Shaping a nanobody against a NIPSNAP protein

A tryptophan stands out among the aromatic side chains of this site on a NIPSNAP protein from Paraburkholderia, where helices and strands meet. Our binder is a nanobody, with three binding loops called CDR1, CDR2 and CDR3. Every structure and every effect on binding here comes from computation rather than measurement.

The target sequence is: MFYELRTYICTPGRLHAVAERFEHPVLGIFHELGIQTIGFWTTEADSKSELIYLLKWNSEAERAEKMGAFLKDPRWLEAKLSSERDGPIVESFSAKTLTPTTFSALR

The starting nanobody is: QVQLVESGGGLVQTGGSLRLSCAASGRTSSLLRMGWFRQAPGKEREFVSSISWKSGRTFYANSVKGRFTISRDNAKNTVYLQMNSLKAEDTAVYYCAALDDPFGTVGSEEDYVYWGQGTQVTVSS

Folding the sequences together gives this model.
Amino acid sequence: MFYELRTYICTPGRLHAVAERFEHPVLGIFHELGIQTIGFWTTEADSKSELIYLLKWNSEAERAEKMGAFLKDPRWLEAKLSSERDGPIVESFSAKTLTPTTFSALR
Amino acid sequence: QVQLVESGGGLVQTGGSLRLSCAASGRTSSLLRMGWFRQAPGKEREFVSSISWKSGRTFYANSVKGRFTISRDNAKNTVYLQMNSLKAEDTAVYYCAALDDPFGTVGSEEDYVYWGQGTQVTVSS
Repeated sequence: MFYELRTYICTPGRLHAVAERFEHPVLGIFHELGIQTIGFWTTEADSKSELIYLLKWNSEAERAEKMGAFLKDPRWLEAKLSSERDGPIVESFSAKTLTPTTFSALR
Repeated sequence: QVQLVESGGGLVQTGGSLRLSCAASGRTSSLLRMGWFRQAPGKEREFVSSISWKSGRTFYANSVKGRFTISRDNAKNTVYLQMNSLKAEDTAVYYCAALDDPFGTVGSEEDYVYWGQGTQVTVSS
């Protein structure tokens, strides 16, 4: 069991578009696939708009299977295409695998 | 919609160096990450290295850290893999790959949607 912290640096002025795409259709697809989301946050620092979210995985095999299915889901592919008609809305991303400490409330 | 073309493979002696190139063409503005995978005979394809299209942040498999360097030339839409201190175990077909999906990861081949044809690297003693 581990957590995955994902950070998106959004194209300037497009943070709202990234958030809307999560609301519809991404979170619905995540729910159907059983992808466990812990939370979603935004922040603004140094002229960057970021969307940050935390996922929980029981195993690497689960992550590969479920995220692999998500990446091929036609609803996601259409949403990506339509939201990015005027160019990408995410400039870059990072992903970190996290192991909870013994004192963490999220274990 | 994105085409990737590798070059620079060949035969080299143990301890030698090679530099692989991967030129991207087409809708390259959508790319988020490019990288290299390799497949040795009889083995599954494995991650070697990747670089973020915009930020230049790099990642390496443990087996190549300190020996291989990935870099990007933004003007040429080209990614390079400098391979130093080559060993027999580095013998493989090397594939350039790219992803354009922010839900992908840095090292999982299933997340890369564009692939080159591969270039052979053979390291002999």

Residues are numbered sequentially along each chain, not by an antibody scheme. Each step makes a pair of swaps in the template, the best design so far, and is judged against it.

What happens with D to K at position 100 and T to L at position 105, both in CDR3? Predicted binding is sharply reduced. The binder's D100 has a backbone hydrogen bond to the target's K80, which the lysine hardly reaches, perhaps because the positive charges repel. Leucine rests against the target's R63, which threonine only grazes, but the binder's D101 loses its packing on K80.

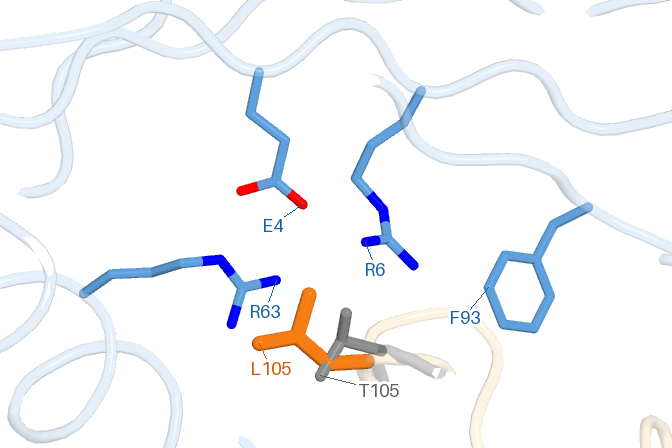
T to L at position 105 near the target's R6, R63 and F93, with the old side chain gray, the new one orange and target residues blue. The close-ups each come from a single predicted structure, whose polar contacts are dashed; the text counts only contacts that most of the models share.

How does the template take L to F at position 32 in CDR1, with G to Y at position 104 in CDR3? Predicted binding is greatly reduced, and the nanobody cannot be placed reliably. In the template, L32 leans on the target's F93 and the G104 backbone hydrogen-bonds to the target's R6. Either new ring may be too bulky.

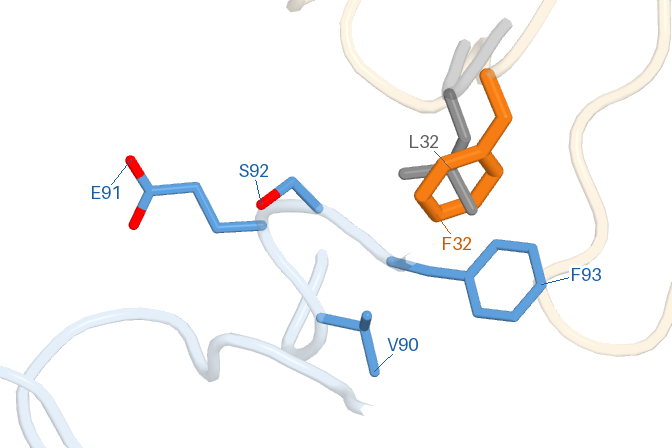
L to F at position 32, with the target's V90, E91, S92 and F93.

What about D to P at position 101 and T to W at position 105, both in CDR3? The pair leaves predicted binding much reduced, with no trustworthy model of the complex. The binder's D101 lies against the target's L71, W76 and K80 and hydrogen-bonds to W76. Proline lacks its polar side chain, while tryptophan may crowd the space near the target's R63.

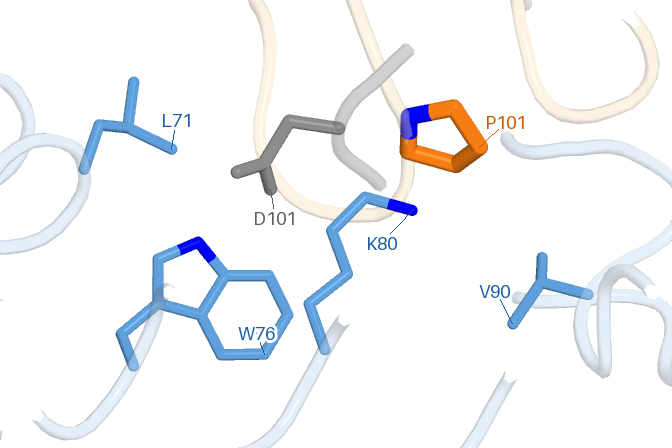
D to P at position 101, with the target's L71, W76 and K80.

Next in CDR3, what comes of F to I at position 103 and E to I at position 110? Predicted binding is steeply reduced, and the binding geometry becomes uncertain. The binder's F103 sits in a largely aromatic pocket formed by the target's F22, V26, F30, Y53, M67, F70 and W76, which the smaller isoleucine probably underfills. E110 only brushes the target's A64, making it the less likely cause.

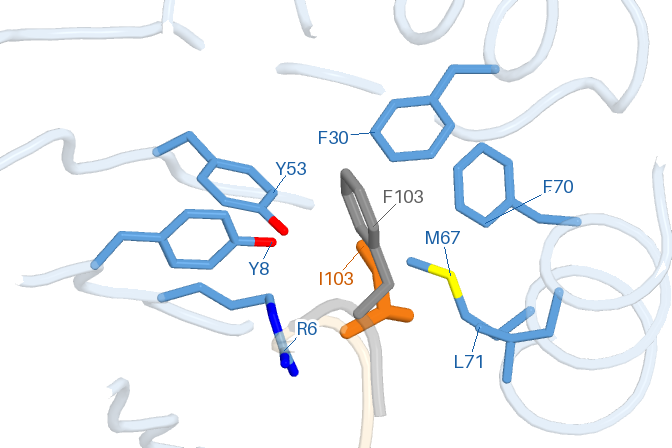
F to I at position 103, with the target's F30, Y53, M67 and F70.

Suppose CDR3 takes F to P at position 103 and D to S at position 111: what follows? Predicted binding is heavily reduced, with no dependable placement. Proline removes the ring from the pocket and constrains the backbone, a plausible explanation, although serine also shortens a side chain that rests on the target's L71.

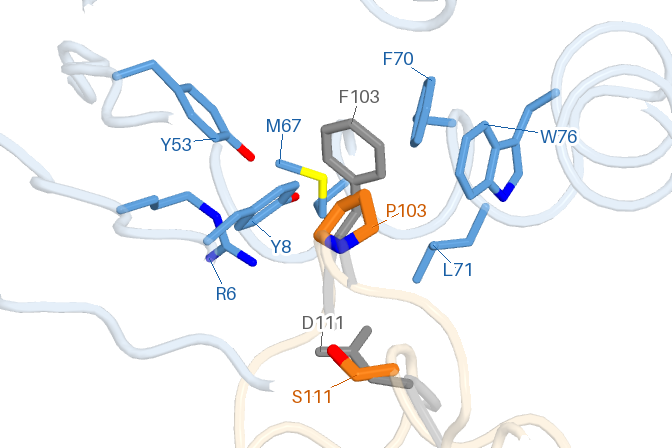
F to P at position 103 and D to S at position 111, with the target's Y53, M67, L71 and W76.

Where do L to R at position 99 and D to E at position 101, both in CDR3, lead? Predicted binding is far reduced, and the modelled arrangement is unreliable. Arginine puts a charge where the binder's L99 makes a hydrophobic contact with the target's F93. Glutamate keeps the charge of D101, but its extra length may spoil the hydrogen bond to the target's W76.

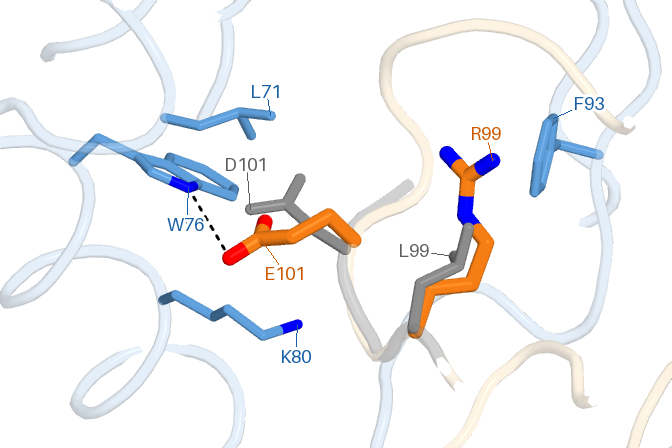
L to R at position 99 and D to E at position 101, with the target's L71, W76, K80 and F93.

What of S to R at position 55 in CDR2, with T to D at position 105 in CDR3? Predicted binding is improved, and this becomes the template. Serine makes no lasting contact, whereas arginine reaches the target's I9 and S92 and forms a salt bridge with its E91. Aspartate pairs with the target's R63, despite the like charge of E60 nearby. The binder's V106 also settles on F93, while its P102 leaves W76. Both salt bridges may contribute.

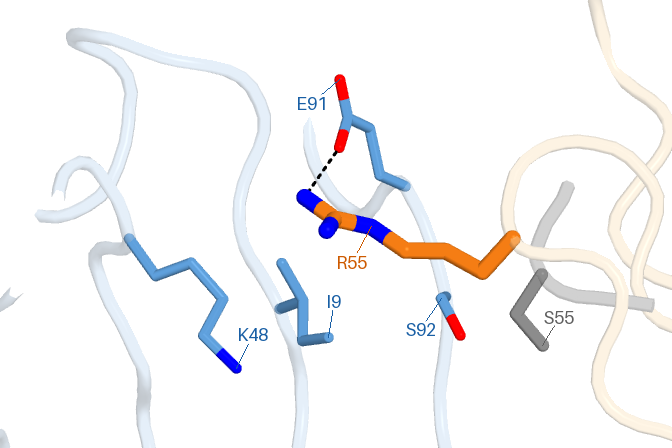
S to R at position 55, with the target's I9, K48, E91 and S92.

How do S to Q at position 29 in CDR1 and D to L at position 105 in CDR3 fare? Predicted binding is reduced. Position 29 skims the target's P88 either way. Leucine still touches the target's R63 but cannot form the salt bridge, and the binder's D101 and V106 lose their packing on the target. This suggests that charge serves better here than hydrophobic bulk.

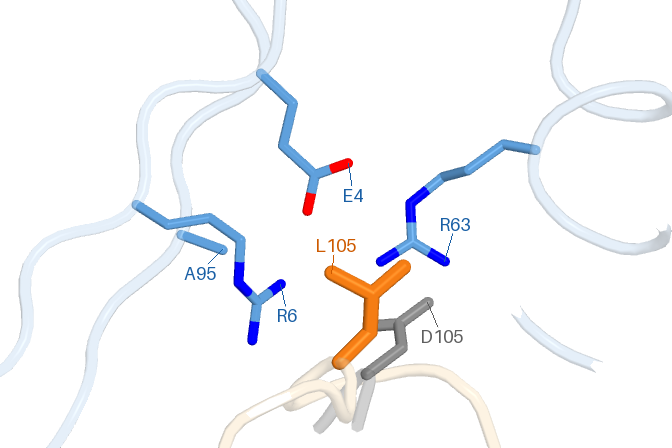
D to L at position 105, with the target's E4, R6, R63 and A95.

What do M to V at position 34 in CDR1 and K to R at position 54 in CDR2 bring? They bring improved predicted binding, and both are carried forward. Neither residue at position 34 keeps contact with the target, and arginine lies against the target's E91 as lysine does. Its broader charged group may suit that acid, but the contacts do not explain the gain.

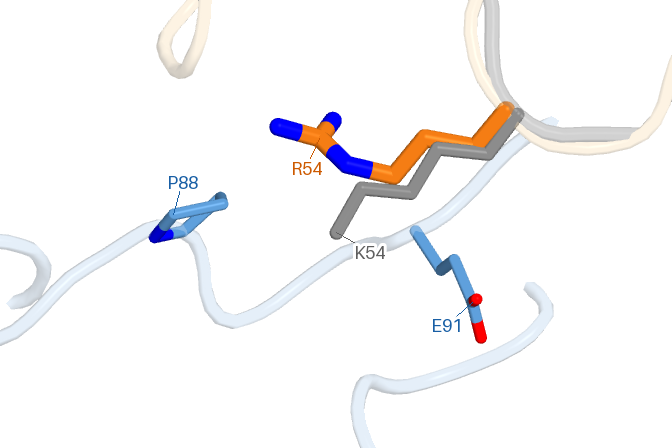
K to R at position 54, with the target's P88 and E91.

What is the effect of R to Q at position 27 in CDR1 and D to N at position 100 in CDR3? Predicted binding is essentially unchanged, so the template stays. Position 27 loses a faint touch on the target's L81. Asparagine keeps the backbone hydrogen bond to the target's K80 but gives up the salt bridge that D100 makes in this template, so that charge pairing seems dispensable.

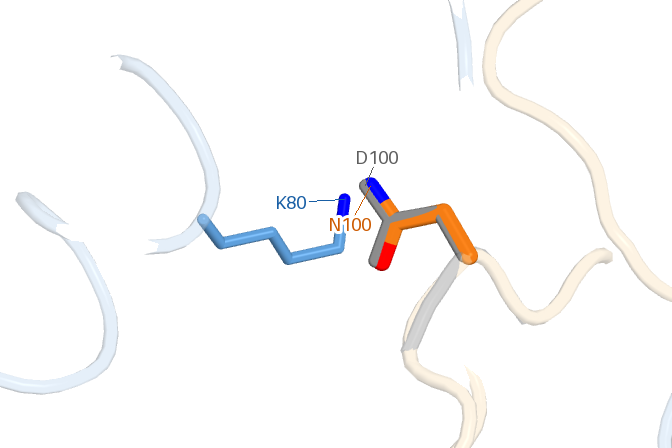
D to N at position 100, with the target's K80.

And R to V at position 33 in CDR1, with R to K at position 57 in CDR2? Predicted binding is improved, giving a new template. Valine sits against the target's F93, which arginine scarcely meets, and a small nonpolar group may be a better neighbour for that ring. The gain comes despite lost contacts: lysine drops the hydrogen bond from R57 to the target's S94, the binder's D100 loses its salt bridge, and its F103 loses a backbone hydrogen bond to R6.

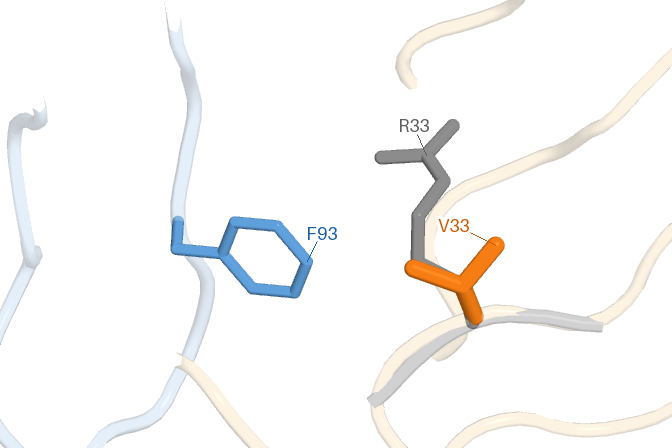
R to V at position 33, with the target's F93.

What results from L to M at position 32 in CDR1 and D to E at position 100 in CDR3? Predicted binding is about the same, and neither swap is kept. Flexible methionine extends the contact from the target's F93 to V90 and S92. Glutamate, however, loses the backbone hydrogen bond to the target's K80, and the binder's D101 slips off that lysine. The effects may cancel.

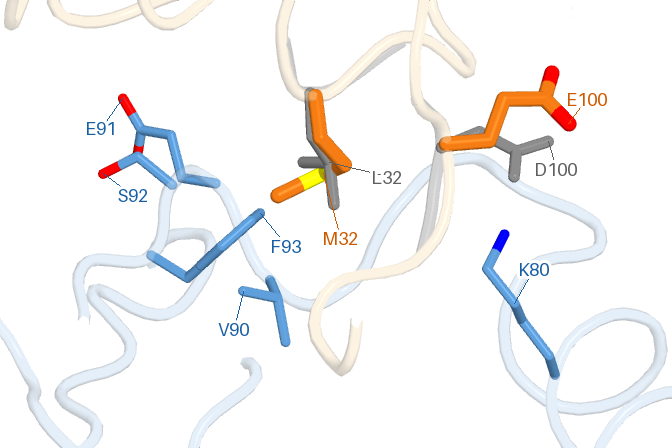
L to M at position 32 and D to E at position 100, with the target's K80, V90, S92 and F93.

How about L to P at position 32 in CDR1 and D to M at position 111 in CDR3? Predicted binding is strongly reduced, and no convincing complex emerges. Proline may bend CDR1 and forfeit the leucine's contact with the target's F93. D111 by now only grazes the target's L71, though losing its charge could also matter.

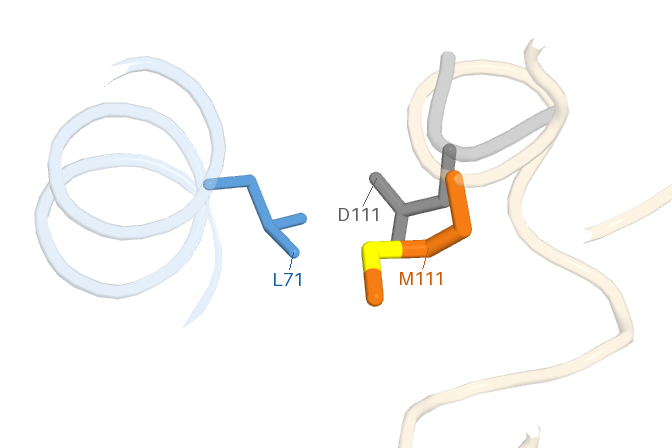
D to M at position 111, laid onto the earlier design's pose beside the target's L71.

What if CDR3 takes P to W at position 102 and F to V at position 103? There is a large reduction in predicted binding, and the nanobody's position is in doubt. The binder's P102 nestles against the target's Y8 and V90, with backbone hydrogen bonds to R6 and Y8. Tryptophan may disrupt this fit, and valine probably leaves much of the aromatic pocket empty.

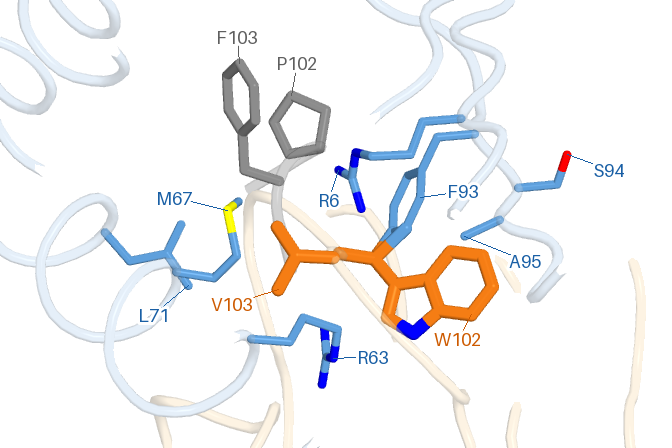
P to W at position 102 and F to V at position 103, with the target's R6, M67, L71 and F93.

What follows from V to A at position 33 in CDR1 and G to A at position 104 in CDR3? Predicted binding is nearly unchanged, and the template stands. Position 33 loses touch with the target's F93, so valine's packing may not be essential. Alanine at 104 preserves the backbone hydrogen bond to the target's R6, and the binder's P102 regains W76. A methyl group seems to fit here, where tyrosine may not.

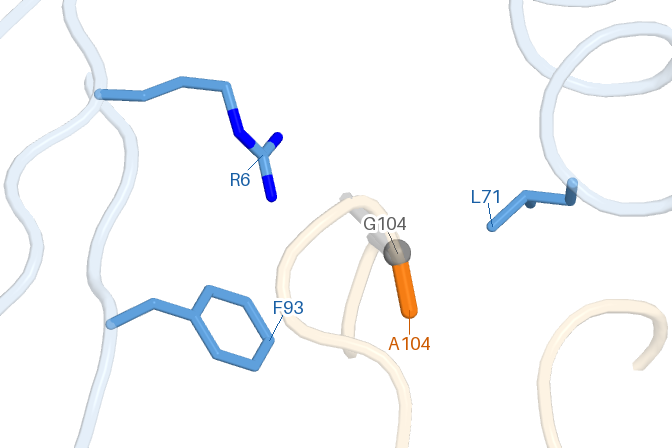
G to A at position 104, with the target's R6, L71 and F93.

How does the template respond to R to S at position 27 in CDR1 and D to P at position 105 in CDR3? Predicted binding is severely reduced. Position 27 stays clear of the target before and after, which points toward the proline. It touches the target's R63 without the salt bridge, and may also strain the loop.

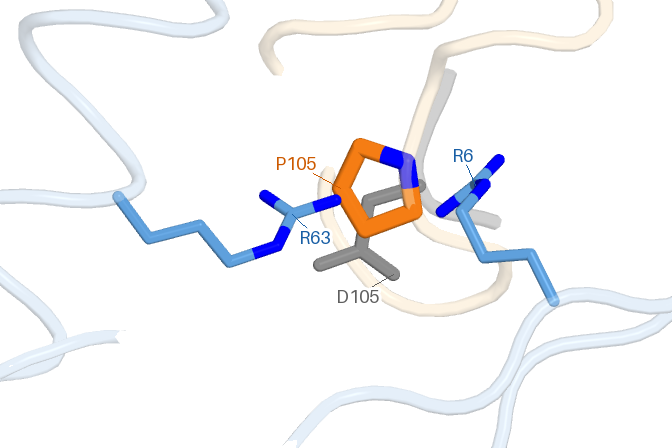
D to P at position 105, with the target's R6 and R63.

What do D to T at position 100 and F to W at position 103, both in CDR3, do? Predicted binding is greatly reduced, with no credible placement. Tryptophan is aromatic but may be too large for the pocket that holds the binder's F103. Branched threonine could also disturb the backbone hydrogen bond to the target's K80.

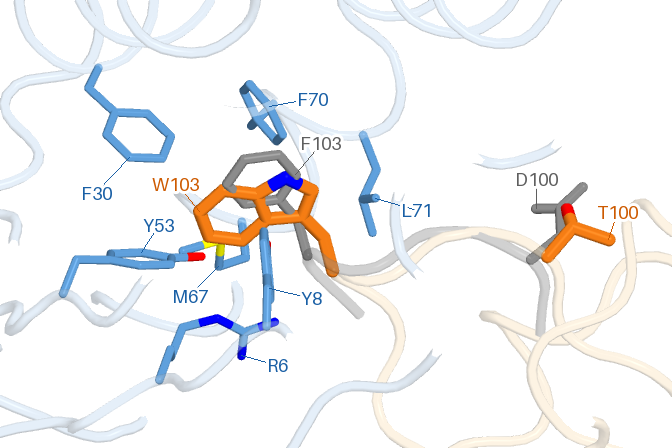
D to T at position 100 and F to W at position 103, with the target's F30, Y53, M67 and F70.

The best design carries V33, V34, R54, R55, K57 and D105. Its predicted binding is much improved over the start, and its interface is modelled with confidence.

Its sequence is: QVQLVESGGGLVQTGGSLRLSCAASGRTSSLLVVGWFRQAPGKEREFVSSISWRRGKTFYANSVKGRFTISRDNAKNTVYLQMNSLKAEDTAVYYCAALDDPFGDVGSEEDYVYWGQGTQVTVSS

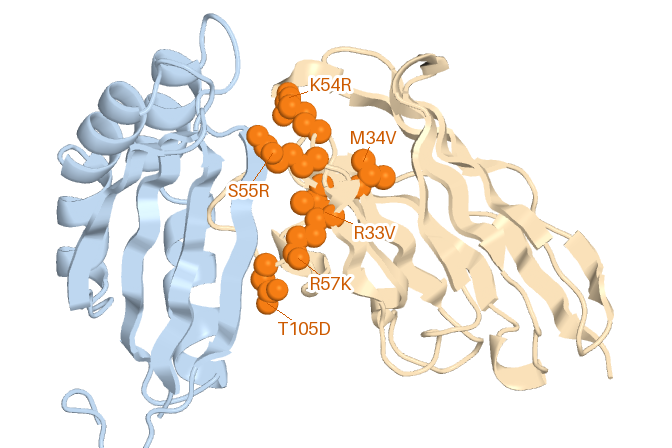
The final complex, with the target pale blue, the binder pale orange and the side chains that differ from the start as orange spheres.

So what does this target want? Because the swaps come in pairs, each preference is an inference. The predictions favor a CDR3 that sets F103 in the aromatic pocket, D101 against the target's W76, and P102 and a small residue at 104 where their backbones can bond to the target's R6. Aspartate or asparagine at 100 preserves the backbone bond to the target's K80.

Around this core, they favor nonpolar side chains at binder positions 32, 33, 99 and 106 beside the target's F93, arginines at 54 and 55 facing its E91, and aspartate at 105 facing its R63. They weigh against replacing the binder's F103 or D101, putting large rings at 32, 102, 104 or 105, adding proline at 32 or 105, and placing positive charge at 99 or 100.